Side-chain swaps in a nanobody against an AbiEii/AbiGii family toxin

One glutamate stands out on a strand of the target, an actinomycete nucleotidyl transferase of the AbiEii/AbiGii toxin family. The starting binder, a 119-residue nanobody, forms hydrogen bonds with it through both backbone and side chain. Much of the surrounding site is nonpolar, with charged residues scattered among its strands and helices.

Target sequence: MTTHDLLAQQGGLRAEADVVCADLGLAELLGTRGEAVRVGSAALGLMVRRDLDITVVCPRLDAATAKAVADIGAELAVHDRVRQVRFRNDTGPWNADPAAYPDGLYLGVEYRGGDGRDWTLDLWFVDEPDRQPDLAHLRTLPPRLDDAHRRTILRIKEALAARPDDGGRAPSYDVYRAVLDDGVTTVGEFDAWRTRALD

Starting nanobody: EVQLVESGGGLVQAGGSLRLSCAASGFLFEFYDMGWYRQAPGKQRVVVASIDIAGITDYANSVKGRFTISRDNAKNTVYLQMNSLKPEDTAVYYCARDNSNLNPGSLSWGQGTQVTVSS

Predicted structure:
């Protein structure tokens, strides 16, 4: 498979993500609680999997907002193509790393399209957008990416996705840092890089 | 309550220059691709220039080398510098926010500013 094929494949996945968002009515549904912003690999044009990440910037994360987010989850759970919705409260005492991440509410959605393809959607609701790394990455990462970087990142991410393991998967941002900061070009180099970074 | 307010249009002689501004409010400006479109009398509205969230630009062939789109995220403003204007550039120019983030093919529009290029 050539690297130009990976860019075309990524483009196809982004187009599929648009269809999923439209089918779920996400723009209208999430817009009731704040401003919804696509983040992560779909927004960066670096997709290798059917995963969609959205951050919703809310005015505040109070009890009324938590109830409204749970109501959005209930609406999604009865959609014909949704298999599962998970709600998680990561605010206050439930925020595992408040120094690194803002408080958030989370909806995890498992969706199956009419074509039988499964999607995972991660919907985060935050009221401190300046502290959300995924939002910052939308401005800071694209200027550093040229076509060669994109092909290298996609190649490494595809190799990682092909591995049969389930836990311990490296965050996509680690791949981006390895390539952009340290010139990593292969999955083998990434594995070595990751060992040093965890030290 | 997305608001896009264009300014800077007017009457100019062929070969002249104009700079259009679009003041944006009511949304998180830095997270949206922005564009300029134009509509000549009796014609469909067409893209002139676009600028994505990272500042990467694209232009219609008819304006390449003459027009420059830019953005200032601190001022929530997008600009169109128009040089070497021709009579065929006469149109209403619209600022647009690209809503494709969650709503592909959807645009939000300003009210437009008239540009008239006399021969």

All structures and binding changes here come from computer prediction, not from laboratory measurement. Residues are numbered sequentially along each chain, without an antibody numbering scheme. Every swap is in the binder, and each mutant is built from and compared with the reference, the best design so far.

1. Q: In binder loop CDR3, Asn101 touches target Val37 and hydrogen-bonds to Arg38, while Leu102 rests against target Ala27, Ala36 and Ile54. Does N101E+L102D leave predicted binding unchanged? A: No, it drops sharply, and the start remains the reference. The mutant cannot be placed reliably on the target. Pressing two carboxylates against a largely nonpolar patch probably costs too much in lost hydration.

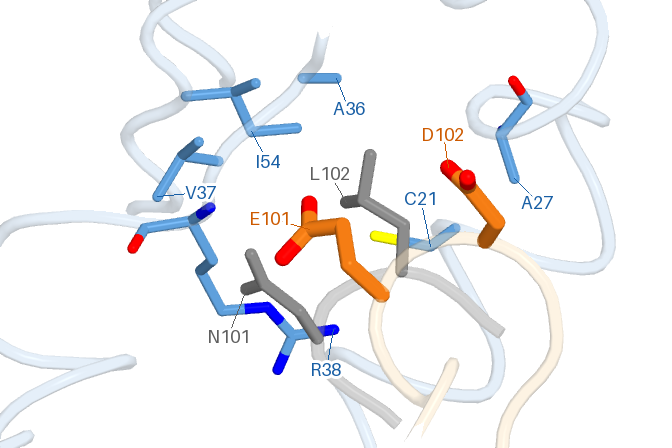
N101E+L102D laid onto the earlier pose, with old side chains gray, new ones orange, and target residues including Ala27, Val37, Arg38 and Ile54 blue. These views use one predicted model apiece and draw its polar contacts as dashes; the text counts only contacts that most of the models share.

2. Q: Binder Glu30, in CDR1, only grazes target Arg139. Is E30H predicted to help or harm binding? A: It harms, and the swap is dropped. No dependable structure emerges, but opposite charges attract even without close contact, so losing the acid near this arginine may matter.

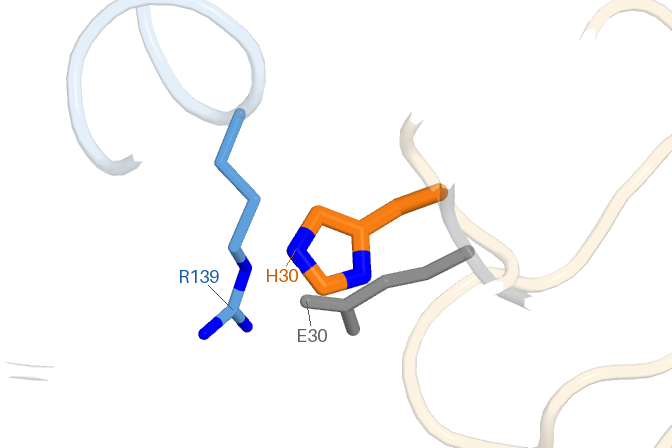
E30H beside target Arg139.

3. Q: Binder Phe31 lies against target Val37, Leu135 and Leu138, and Asn101 hydrogen-bonds to target Arg38. Is modelled binding enhanced by F31L+N101M? A: No, it is diminished, and the reference stands. The new contacts are uncertain. The loss of an aromatic ring, of a hydrogen-bonding amide, or of both could be responsible.

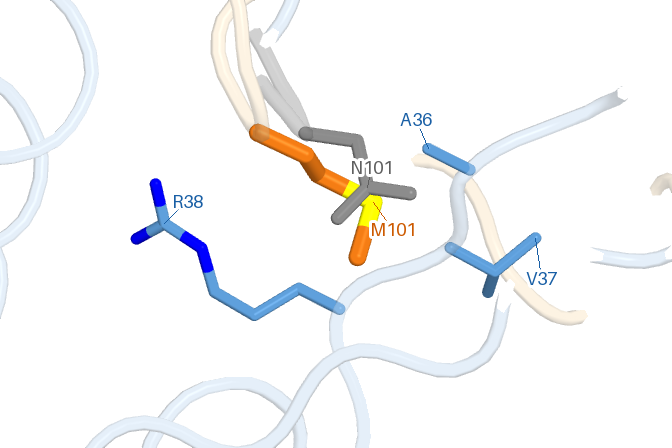
N101M with target Ala36, Val37 and Arg38.

4. Q: Binder Phe27 brushes target Glu35, and Leu102 covers target Ala27, Ala36 and Ile54. Does F27H+L102H leave computed binding unchanged? A: No, it goes down, and neither swap is kept. The binder's placement is unclear. Histidine may be too polar for the leucine's patch, though replacing Phe27 could also disturb CDR1.

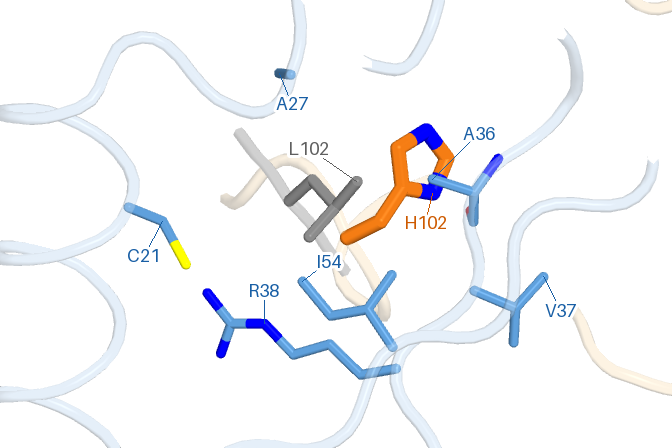
L102H among target Cys21, Ala27, Ala36 and Ile54.

5. Q: Binder Phe31 meets target Val37, Leu135 and Leu138, and Ile53 in CDR2 shares that last contact. Does F31Y+I53L help or harm predicted binding? A: It helps, and this mutant becomes the reference. Tyr31 contacts target Val37 and Leu135, while Leu53 reaches both target Leu138 and Arg139. Keeping a ring while spreading contact along the helix plausibly improves the fit, but neither swap can take the credit alone.

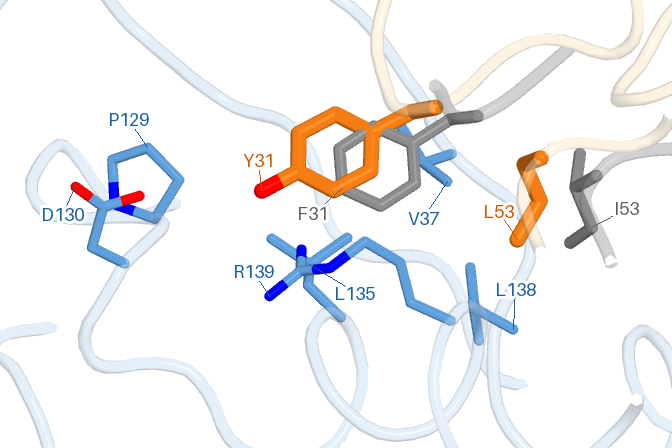
F31Y+I53L near target Val37, Leu135, Leu138 and Arg139.

6. Q: Binder Tyr32 leans on target Glu35 and hydrogen-bonds to it, and Leu102 now touches target Ala27 and Ala36. Is binding expected to be enhanced by Y32P+L102F? A: No, it is greatly diminished, and the pair is discarded. There is no trustworthy model of the complex. Proline cannot supply tyrosine's hydrogen bond and constrains the backbone, while phenylalanine may crowd the leucine's spot.

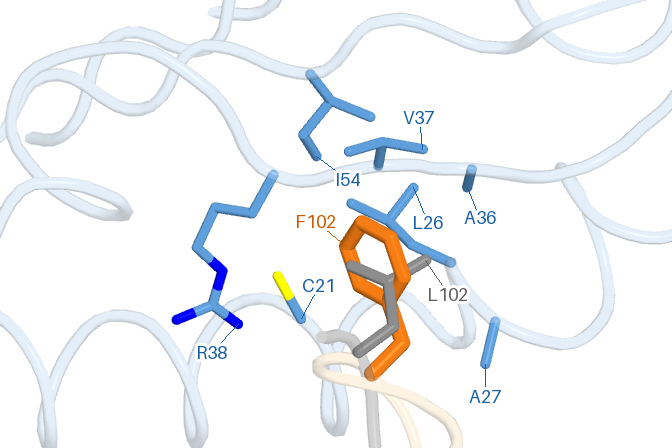
L102F with target Leu26, Ala27, Ala36 and Ile54.

7. Q: Binder Leu102 sits against target Ala27 and Ala36. Does L102V leave predicted binding unchanged? A: No, it falls, so leucine stays. Val102 still touches both alanines, but neighbouring Asn101 loses its hydrogen bonds to the backbone of target Ala36 and Arg38, along with its packing against that arginine. The shorter, beta-branched side chain seems to shift the loop, so the cost appears next door.

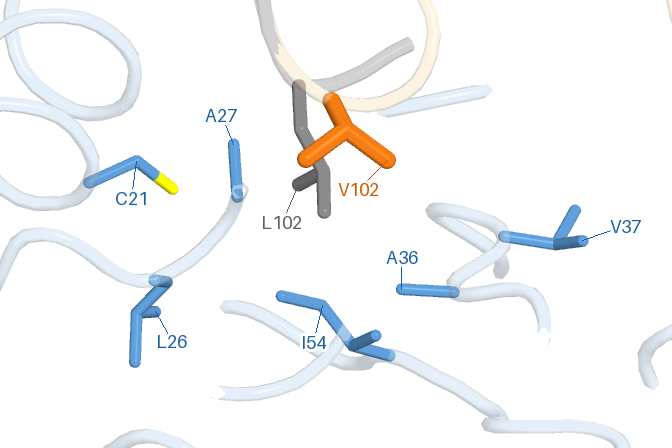
L102V near target Ala27, Ala36, Val37 and Ile54.

8. Q: Binder Ile56 contacts target Pro142 and Pro143, and Asn101 hydrogen-bonds to the backbone of target Ala36 and Arg38. Does I56W+N101D help or harm modelled binding? A: It harms severely, and the reference holds. No clear binding arrangement is found. Aspartate has asparagine's shape but lacks its side-chain hydrogen-bond donor, which may spoil the pairing with the strand. Tryptophan could also be too bulky beside the prolines.

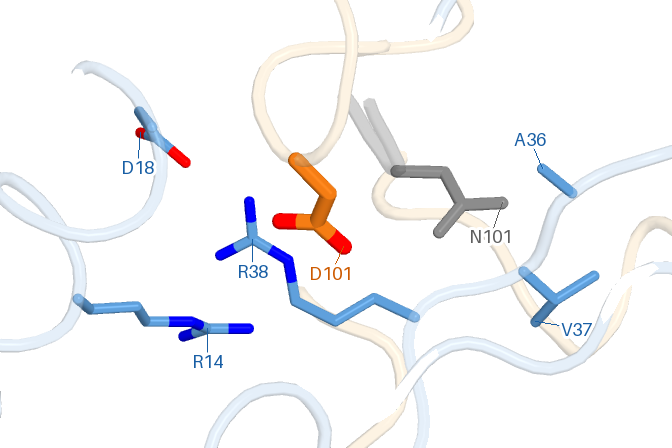
N101D with target Asp18, Ala36, Val37 and Arg38.

9. Q: Binder Tyr31 covers target Val37 and Leu135, and Leu102 meets target Ala27 and Ala36. Is computed binding enhanced by Y31A+L102F? A: No, it is much diminished, and both swaps are rejected. The contacts cannot be read with confidence. Alanine presumably leaves a gap where the ring was, but phenylalanine at 102 also appears in mutant 6 and may share the blame.

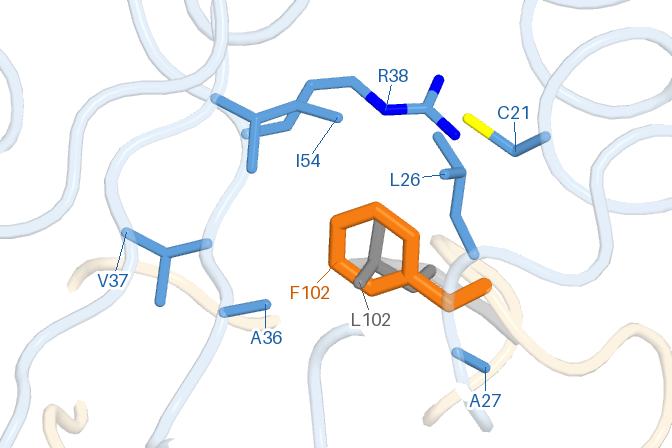
L102F beside target Cys21, Leu26, Ala27 and Ala36.

10. Q: Binder Asn103 skims target Ala27, and Pro104 rests on target Asp18. Does N103D+P104E leave predicted binding unchanged? A: No, it falls steeply, and the reference is kept. The mutant has no well-defined position on the target. One likely problem is that Glu104 brings negative charge toward the target's aspartate while giving up proline's rigidity.

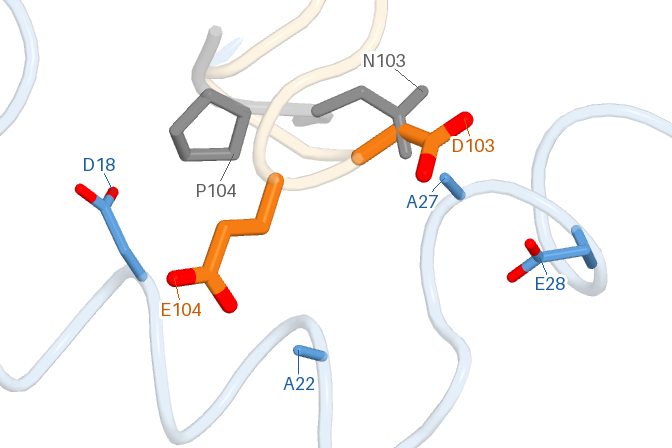
N103D+P104E with target Asp18, Ala22, Ala27 and Glu28.

11. Q: Binder Tyr31 touches target Val37 and Leu135, and Asn101 lies along the target strand from Ala36 to Arg38. Is Y31K+N101Y expected to help or harm binding? A: It harms greatly, and the mutant is set aside. Its geometry is uncertain. A flexible, charged lysine is probably a poor substitute for a ring on nonpolar surface, and the effect of Tyr101 cannot be separated from it.

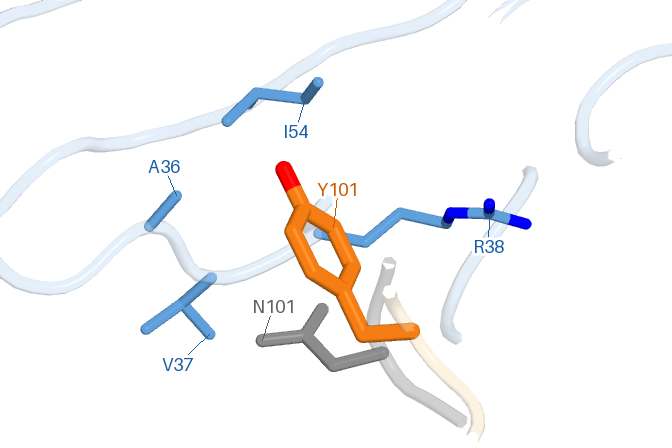
N101Y laid onto the earlier pose, with target Ala36, Val37, Arg38 and Ile54.

12. Q: Binder Tyr31 contacts target Val37 and Leu135, and Leu53 contacts target Leu138 and Arg139. Is modelled binding enhanced by Y31L+L53I? A: No, it is diminished, so Tyr31 and Leu53 remain. No reliable complex is available to show why. Isoleucine merely restores the starting residue, and leucine at 31 also features in mutant 3, which suggests, without proving, a preference for a ring there.

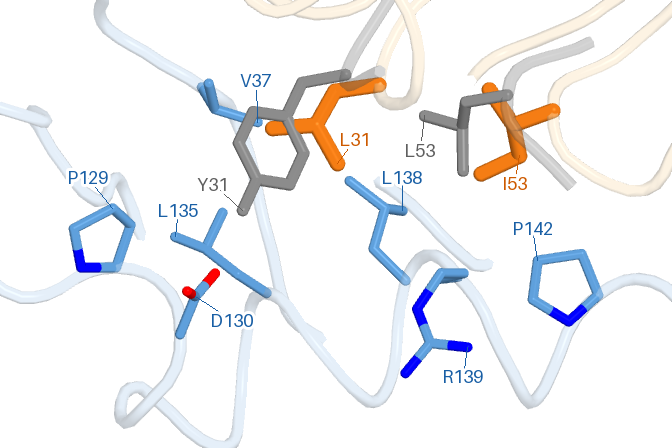
Y31L+L53I near target Val37, Leu135, Leu138 and Arg139.

13. Q: Binder Asn101 touches target Val37 and Arg38 and hydrogen-bonds to the backbone of target Ala36 and Arg38. Does N101W leave predicted binding unchanged? A: No, it goes up, and this is the new reference. Trp101 gives up the hydrogen bonds but spans target Cys21, Val37, Arg38 and Ile54. Binder Leu102, Asn103 and Pro104 gain contact with target Leu26, Ala27 and Ala22, respectively, while Pro104 leaves target Asp18 and binder Ala54 leaves target Pro143. Burying the broad indole ring between helix and strands apparently outweighs the losses.

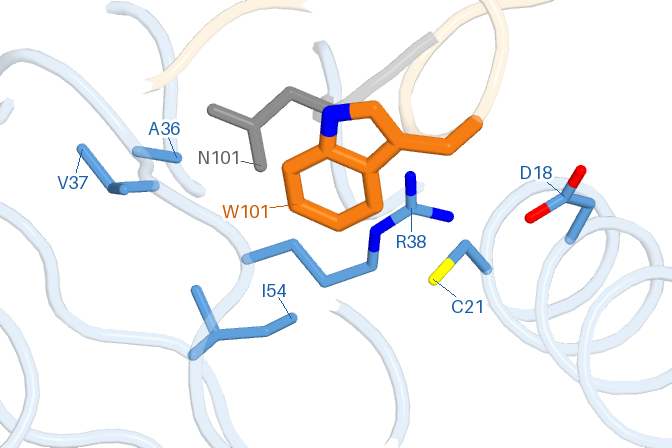
N101W, with the old binder laid onto the new pose, among target Cys21, Val37, Arg38 and Ile54.

14. Q: Binder Glu30 now lies against target Arg139. Does E30D help or harm computed binding? A: Neither, really, and the reference keeps Glu30. Asp30 holds the same contact. Taken with the histidine in mutant 2, this suggests that negative charge matters more here than side-chain length.

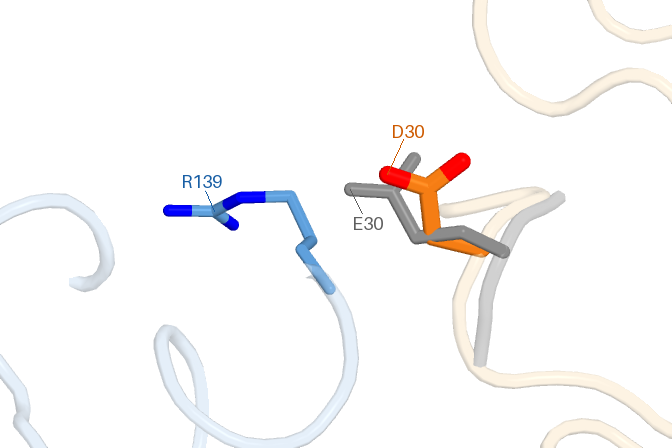
E30D beside target Arg139.

15. Q: Binder Ile56 now scarcely reaches target Arg150, while Trp101 covers target Cys21, Val37, Arg38 and Ile54. Is predicted binding enhanced by I56S+W101Q? A: No, it is diminished, and the reference stands. Ser56 makes no lasting contact, and Gln101 restores hydrogen bonds to target Arg38. The contacts with target Ala22, Leu26 and Ala27 gained in mutant 13 disappear, and those with Asp18 and Pro143 return. This reversal points to the lost indole, although Ser56 may contribute.

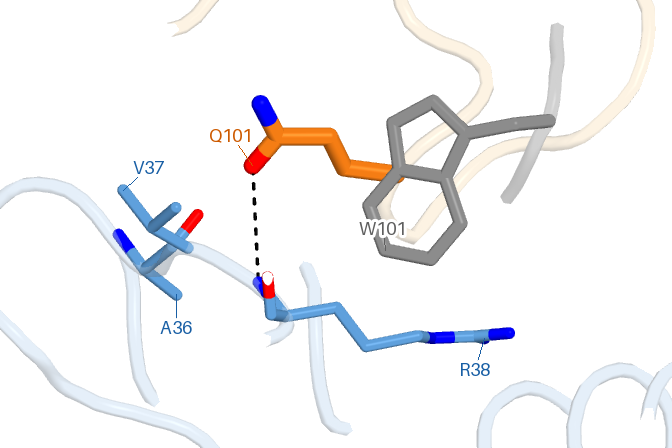
W101Q, with the old binder laid onto the new pose, beside target Ala36, Val37 and Arg38.

16. Q: Binder Ala54 lightly contacts target Pro142 and Arg150, and Asn103 rests on target Ala27. Does A54G+N103D leave modelled binding unchanged? A: No, it rises, and both swaps join the reference. Gly54 grazes target Pro142 and Pro143, and Asp103 stays on target Ala27, so the contacts do not explain the gain. Since Asp103 is tolerated here, Glu104 looks the likelier culprit in mutant 10, though the surrounding loop has since changed.

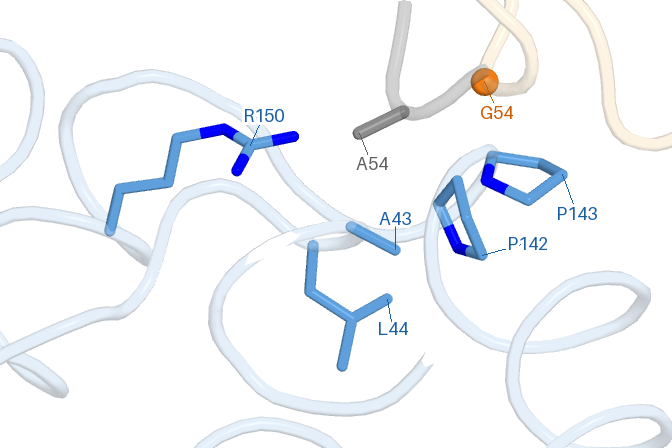
A54G near target Pro142, Pro143 and Arg150.

17. Q: Binder Trp101 nestles against target Cys21, Ala36, Val37, Arg38 and Ile54. Is W101I predicted to help or harm binding? A: It harms badly, so tryptophan stays. The mutant yields no convincing complex. Being nonpolar is evidently not enough, probably because a compact, branched side chain cannot cover the surface that the flat indole does.

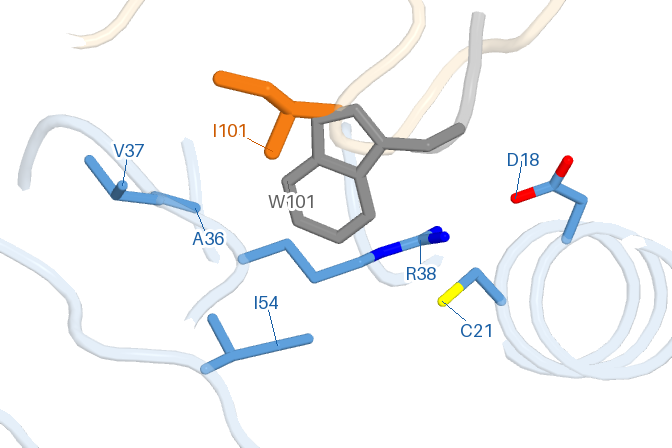
W101I among target Cys21, Ala36, Val37, Arg38 and Ile54.

The best design overall is mutant 16, which carries F31Y+I53L+A54G+N101W+N103D. It is predicted to bind far better than the start, with moderate confidence in the modelled interface.

Final nanobody: EVQLVESGGGLVQAGGSLRLSCAASGFLFEYYDMGWYRQAPGKQRVVVASIDLGGITDYANSVKGRFTISRDNAKNTVYLQMNSLKPEDTAVYYCARDNSWLDPGSLSWGQGTQVTVSS

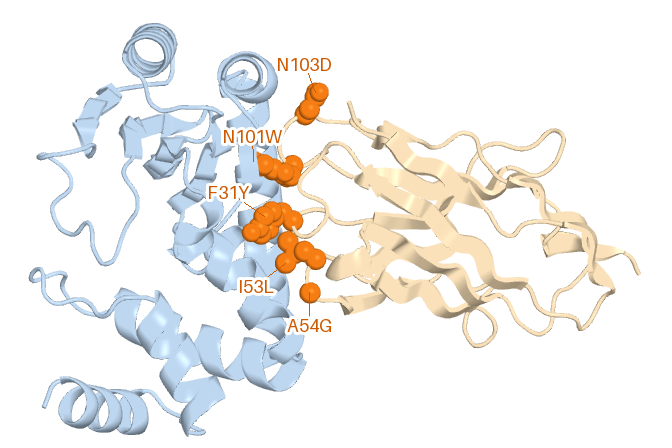
The whole final complex, with the target pale blue, the binder pale orange, and side chains that differ from the start as orange spheres.

The predictions favor a binder whose CDR3 covers the nonpolar surface between the target's strands and the helical stretch around Cys21. Tryptophan at binder position 101 is the one gain traced to a single swap. Leucine is preferred to valine at 102, where it ends up against target Leu26 and Ala27, and Asp103 and Pro104 continue the contact across target Ala27 and Ala22.

In CDR1, the predictions favor an acid at 30 beside target Arg139 and an aromatic ring at 31. In the final model, Tyr31 lies on target Val37, Leu135 and Leu138 and hydrogen-bonds to Arg139. Binder Tyr32 and the backbone of Leu28 hold target Glu35, though neither is varied alone. In CDR2, Leu53 ends up on target Pro142 with Gly54 beside it, each supported only as part of a pair.

The swaps to avoid, by these predictions, are histidine at 30, isoleucine at 101 and valine at 102. Paired swaps also argue, less firmly, against acids at 101, 102 or 104 and against removing the rings at 31 and 32.